The target is a YcfA family protein from the Parcubacteria group.

Target sequence: MPKKQNVTNRQFQQFLIYVGCSFKRSKGDHFVYVRPDLLRPVIVPKDNPIPQFIVRNNLKLLGMSWEEFFNIIDRM

Starting nanobody, numbered sequentially along the chain: EVQLVESGGGVVQPGGSLRLSCAASGFTVSEYPMYWYRQAAGIERELIASINKFGLTDYVKSVKGRFTISRDNSENTMYLQMNSLRAEDTGLYYCATFTFDRRRPRLVFHWGQGTLVTVSS

Structure prediction before any mutation:
């Protein structure tokens, strides 16, 4: 069964690349990722671990559930 | 098989309104991200509105506040309500969705044939 775990900013960035996002730029406290079907960038804080609500909000923007996310992470 | 059929395009005066429909078959519109793109003559197709499976909507700045994307799950249809139309809104409008390749997720887009919107006086 998937279980909630801390998510590092590196792990989340790797996941974003895996699901088709591209790195756009680094800003002071966050990274910016884009994908052609997203009208808003995906913002990844430089904090480790990433706060859980930020992960949840980014997954909502990506149209992905926690289960889908962890299934992908496990295969990475 | 995924099929998308747009309808509702036509000729309208500036300031007018149109409602576009995208009838879907082969999948359930509420389970997939859905998009409206438009293409003016000599320009690349541009994404203008999106709705994801959680109901989250987004719009490009040039249409925000004028266009509204929505869906009716009982009719398996997505809509684009276009208000305050301008000459620059003229173009071929496409609905789209995508899926991921399970083995290594990539966007695989599925397109309709398009419906023409002409805004002219």
């Amino acid at each position: 069964m998937p279980k909630k775990q801390n998510v590092t900013n590196r792990q989340f960035q790797q996941f974003l690349i895996y699901v088709g996002c591209s790195f756009k730029r680094s800003k002071g406290d966050h990274f910016v990722y884009v994908r052609p079907d997203l009208l808003r960038p995906v913002i990844v804080p430089k904090d480790n671990p990433i706060p859980q609500f930020i992960v949840r909000n980014n997954l909502k923007l990506l149209g992905m559930s926690w289960e889908e996310f962890f299934n992908i992470i496990d295969r990475m | 098989e995924v099929q998308l059929v747009e309808s509702g395009g036509g000729v309208v005066q500036p300031g007018g309104s149109l409602r576009l429909s995208c009838a879907a078959s082969g999948f359930t519109v509420s389970e997939y991200p859905m998009y409206w793109y438009r293409q003016a003559a000599g320009i690349e197709r541009e994404l203008i509105a999106s709705i994801n499976k959680f109901g989250l909507t987004d719009y490009v700045k040039s249409v925000k506040g004028r266009f509204t994307i929505s869906r009716d799950n009982s009719e398996n249809t997505m809509y684009l309500q276009m208000n305050s139309l301008r000459a620059e809104d003229t173009g071929l409008y496409y609905c789209a969705t995508f899926t991921f390749d399970r083995r290594r997720p990539r966007l695989v887009f599925h397109w309709g044939q398009g419906t023409l919107v002409t805004v002219s006086s």

The structures and effects described here are computed predictions, plausible but not confirmed by measurement.

F98R, in CDR3 of the starting nanobody, is predicted to boost binding greatly. F98 rests against target D37 but offers nothing to its charge. Arginine keeps that contact and adds a salt bridge, which appears to outweigh the cost of lying near the positive target R35. This variant becomes the parent sequence.

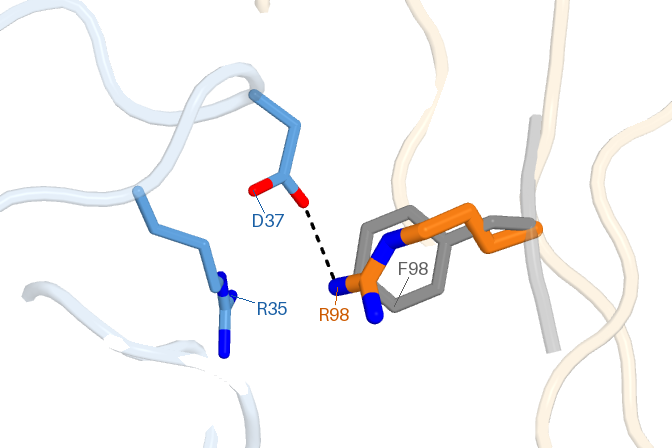
F98R beside target R35 and D37, with the old side chain in gray, the new one in orange and target residues in blue. Each close-up shows one of several predicted models, with close polar atoms joined by dashes; the discussion ignores those that don't recur across predictions.

Y35R+N52Q, in CDR1 and CDR2, is a far poorer predicted binder and is dropped. In the parent sequence, Y35 lies against target D37 and hydrogen bonds to it, while N52 hydrogen bonds to the backbone of target K60 and touches G63. The variant cannot be placed reliably on the target. Disrupting either hydrogen bond could be responsible.

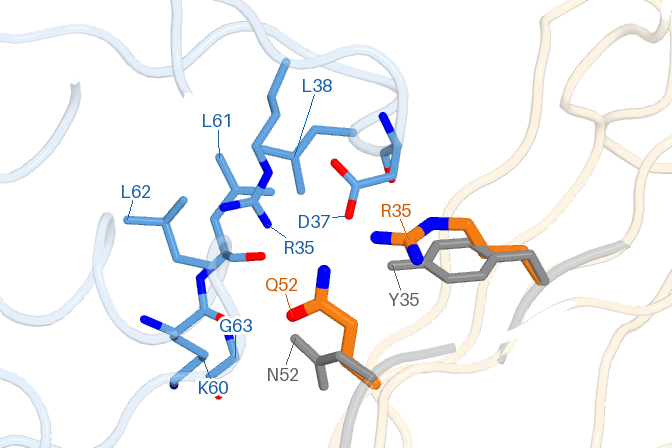
Y35R+N52Q laid onto the parent pose, near target D37, K60 and G63.

Y35R+S50Y is also predicted to impair binding severely. Binder S50, in CDR2, only grazes target L39, and there may be too little room for a tyrosine, although no dependable structure emerges to show this. The recurrence of Y35R casts suspicion on losing the tyrosine's bond to target D37, without isolating it.

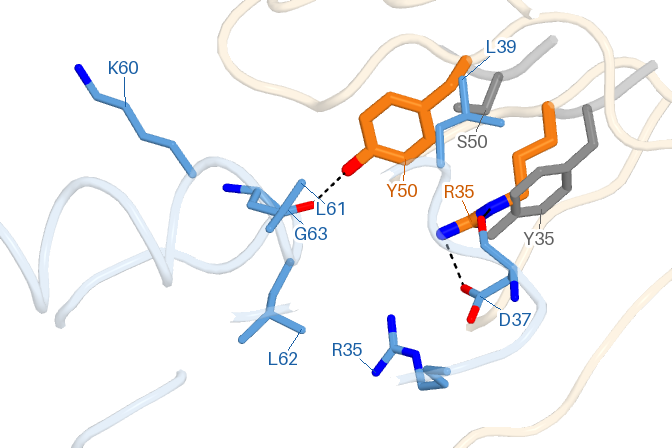
Y35R+S50Y with nearby target residues, including D37 and L39.

With F54Y, in CDR2, predicted binding diminishes sharply. F54 lies along the target loop at G63, M64 and S65. Tyrosine contacts target K60, G63 and M64 and hydrogen bonds to the backbone of M64 and S65, while binder R98 loses its packing against target D37. The added bonds would ordinarily help, so the contacts do not readily explain the drop. Phenylalanine stays.

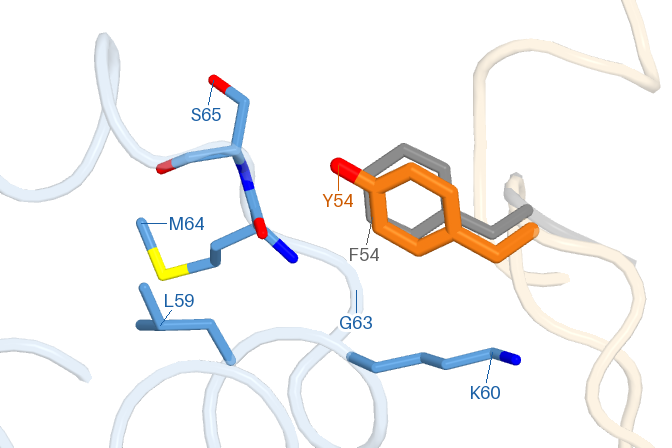
F54Y among target L59, K60, G63, M64 and S65.

The neighboring replacement K53Y gives a much poorer predicted binder. K53 forms a salt bridge with E68 on a target helix. A neutral, bulky tyrosine cannot supply that charge pairing, which is probably why the variant has no well-defined position on the target.

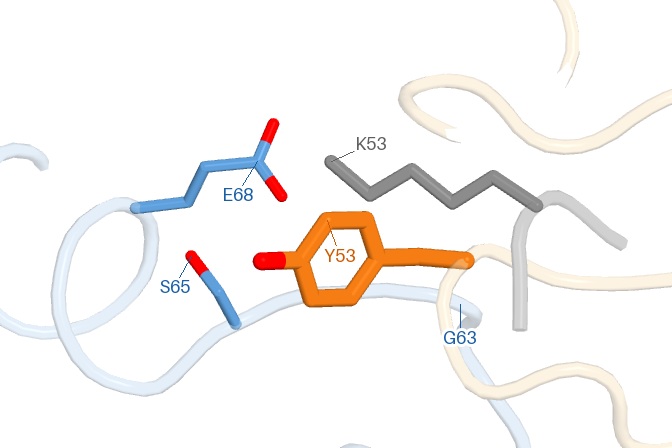
K53Y near target G63, S65 and E68.

S50I+P105T is predicted to improve binding. Where serine hardly reached target L39, I50 sits against both L38 and L39, a natural match of aliphatic side chains. In CDR3, P105 had no consistent contact, and T105 just brushes target I17, Y18 and G20. Binder F100 gains contact with target G20 and binder R102 with target Y18, while R98 loses its packing against target D37. The isoleucine is a plausible source of the gain, but the replacements are not tested separately. Both enter the parent sequence.

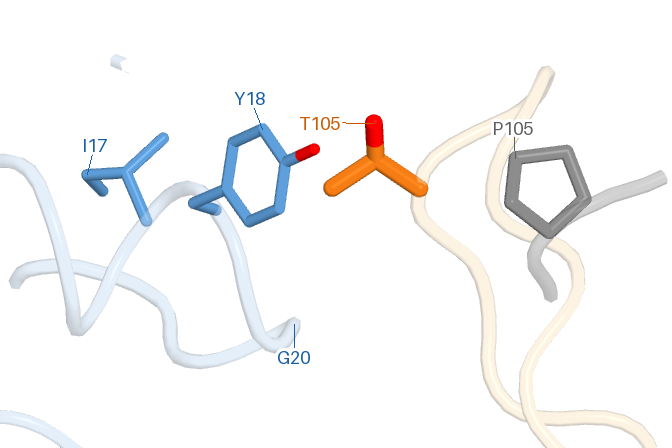
P105T near target I17, Y18 and G20, with the old binder laid onto the new pose.

Y35R+D58Y+L107H, spanning all three CDRs, is predicted to diminish binding greatly and is set aside. It removes the hydrogen bond from Y35 to target D37, the salt bridge from D58 to target R40, and the leucine that covers target R35, P36 and D37. The resulting complex is too uncertain to show which loss matters most.

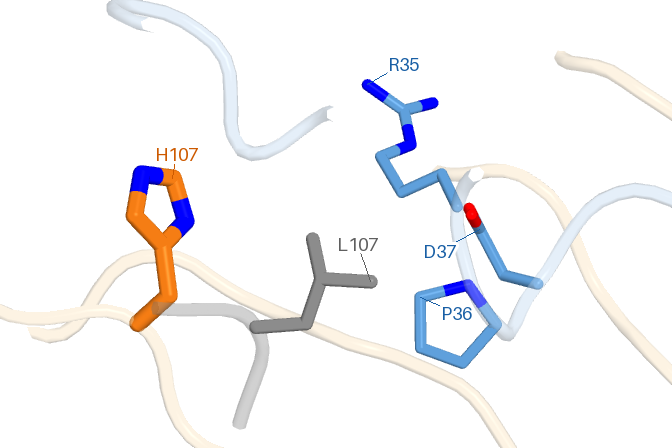
L107H near target R35, P36 and D37, with the variant laid onto the parent pose.

F109R, in CDR3, makes a poorer predicted binder. F109 presses against target D37, whereas arginine scarcely reaches it despite the complementary charge. Binder R98 regains its packing there, but F100 separates from target V19 and G20, and R102 from target Y18. The phenylalanine may help hold CDR3 in a shape that reaches this second patch.

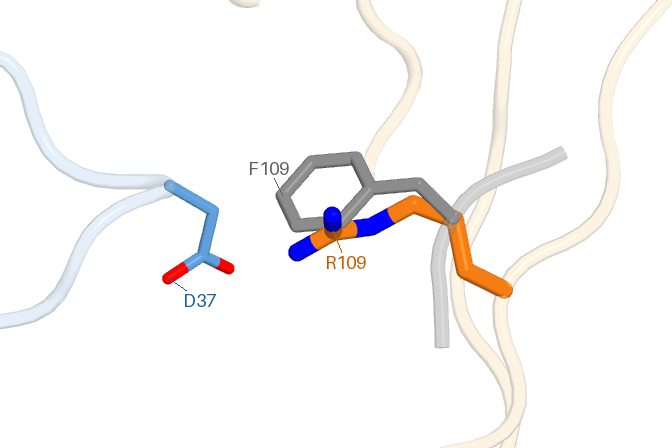
F109R beside target D37.

L107I is predicted to impair binding as well. Leucine lies across target R35, P36 and D37, while isoleucine leaves that loop and only skims target V19. Binder F100 and R102 again lose their contacts with target Y18, V19 and G20. The two side chains are equal in size, so shape is the likely issue: isoleucine branches closer to the backbone and may reposition CDR3.

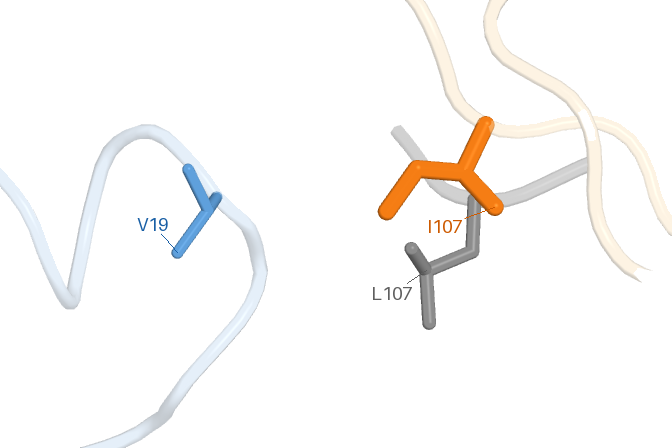
L107I near target V19, with the old binder laid onto the new pose.

F109W is a far poorer predicted binder than the parent sequence. Tryptophan still meets target D37, and binder R98 recovers its packing there, but F100 and R102 come away from target Y18, V19 and G20. As with F109R, contact at D37 does not seem to compensate for losing that patch. F109 is retained.

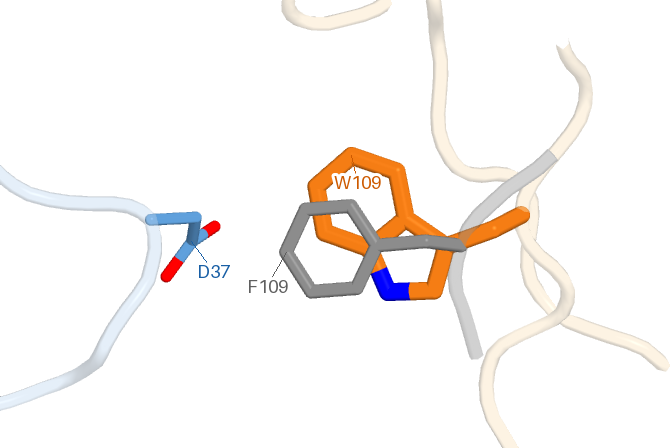
F109W beside target D37.

In CDR2, L56M is predicted to diminish binding. Both side chains rest against target K60, so the contacts leave the difference unexplained. The more flexible methionine may be costlier to hold in place, and the parent sequence keeps leucine.

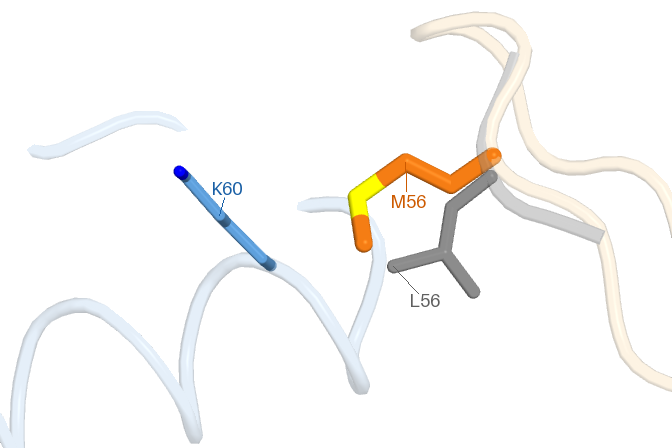
L56M beside target K60.

I50L+N52D+F109W is predicted to impair binding heavily. The variant yields no trustworthy arrangement with the target. I50L reshapes the side chain that fits target L38 and L39, and N52D exchanges the amide bonded to the target K60 backbone for a charged group that normally cannot donate a hydrogen bond. F109W, next to target D37, is already very unfavorable alone, so little can be concluded about the other two.

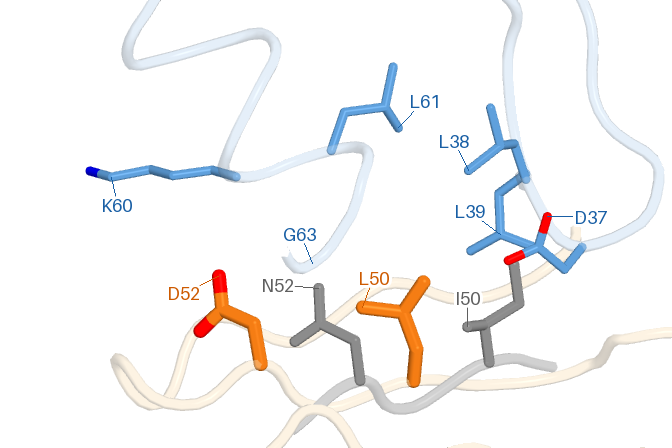
I50L and N52D with target residues including L38, L39, K60 and G63.

T57I+R102I+T105P is a better predicted binder. R102 leaned on target Y18, whereas I102 makes a backbone hydrogen bond to Y18 and settles against target I72 and R75. A nonpolar side chain plausibly suits I72 and avoids bringing positive charge near R75. The restored P105 lies against Y18, which threonine only brushed, and position 57 in CDR2 makes no lasting contact with either side chain.

Elsewhere, binder F100 gains contact with target Y18 in place of G20, and F54 reaches target K60. Binder N52 loses its touch on target G63, as does L107 on target P36. Closer engagement of Y18 may explain the improvement, though no single replacement can be credited. All three are carried forward.

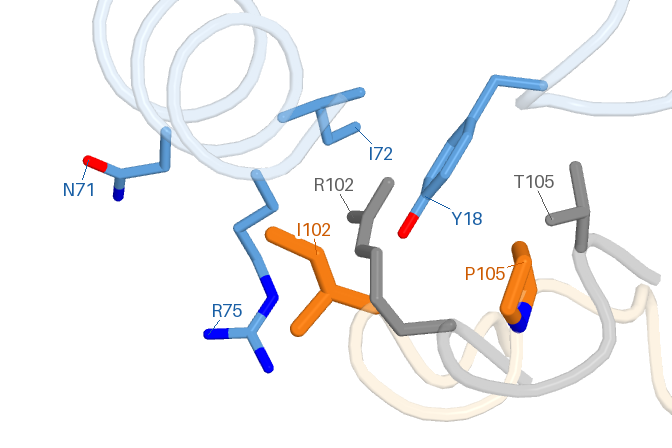
R102I and T105P near target Y18, N71, I72 and R75, with the old binder laid onto the new pose.

Made on this new parent sequence, L56P+D58P is predicted to diminish binding drastically. L56 had contacted target K60, and D58 had lain against target L39 and R40, forming a salt bridge with the latter. The variant cannot be positioned with confidence. Besides removing those side chains, the prolines restrict the backbone and may distort CDR2.

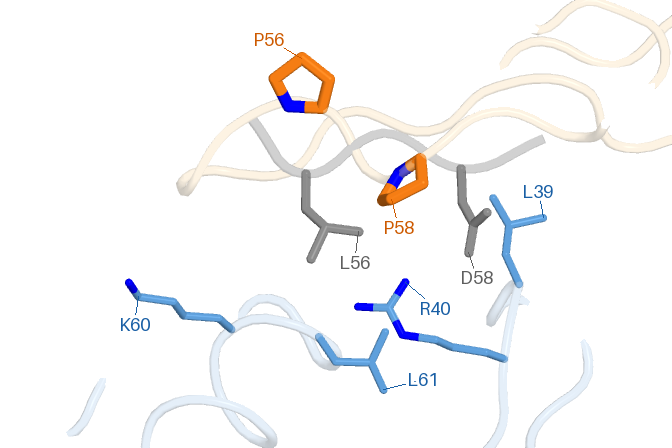
L56P+D58P near target L39, R40, K60 and L61.

F54W+R98Y also gives a much poorer predicted binder, and its placement is unresolved. Tryptophan may be too large for the site F54 occupies against target K60, G63, M64 and S65, in keeping with the result for tyrosine. R98Y gives up the salt bridge to target D37. Either change could account for the drop.

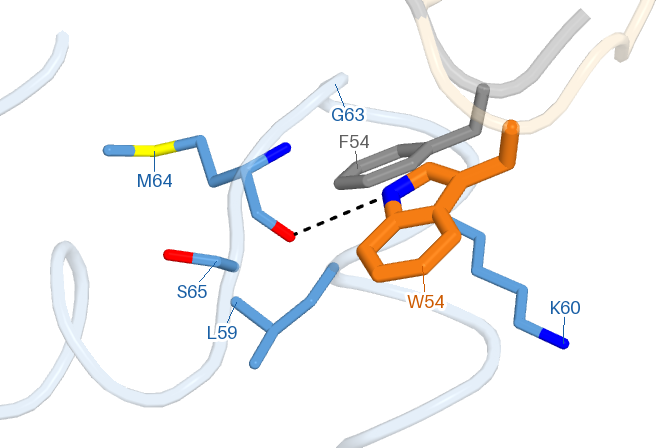
F54W among target L59, K60, G63, M64 and S65.

R103N, in CDR3, leaves predicted binding essentially unchanged. Arginine makes only glancing contact with target R75, while asparagine hydrogen bonds to it. A bond at the edge of an interface competes with water, which may be why it brings no clear benefit. The parent sequence keeps R103.

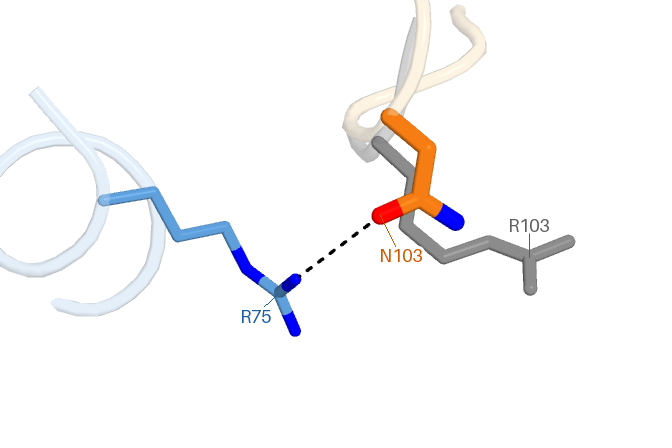
R103N beside target R75.

The best variant overall is F98R+S50I+T57I+R102I, with position 105 back at its original proline. It is a far better predicted binder than the starting nanobody, and its interface is modelled with confidence.

Final sequence: EVQLVESGGGVVQPGGSLRLSCAASGFTVSEYPMYWYRQAAGIERELIAIINKFGLIDYVKSVKGRFTISRDNSENTMYLQMNSLRAEDTGLYYCATRTFDIRRPRLVFHWGQGTLVTVSS

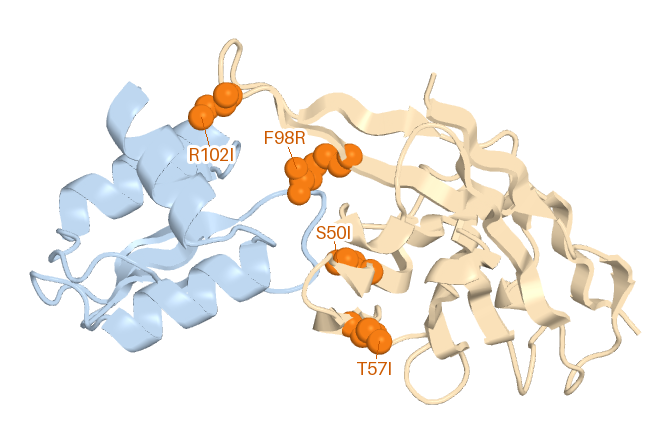
The final complex, with the target in pale blue, the binder in pale orange and side chains that differ from the start as orange spheres.

The predictions favor a binder that pairs with the target's charges: R98 with target D37, K53 with target E68 and D58 with target R40. Around target D37 they favor a hydrogen-bonding tyrosine at binder position 35 and phenylalanine at 109, with leucine at 107 against target R35. Aliphatic side chains at framework position 47 and at 50 together cover target L38 and L39, while binder N52, F54 and L56 fit the target stretch from K60 to S65. Nonpolar F100, I102 and P105 extend CDR3 onto target Y18, V19, I72 and R75.

The predictions argue against removing the salt bridges, enlarging the rings at binder positions 54 and 109, putting prolines at 56 and 58 together, or drawing CDR3 away from target Y18 and V19. Y35R is suspect, although it appears only in combinations. Even conservative replacements of the binder's leucines, methionine at 56 and isoleucine at 107, are predicted to weaken binding.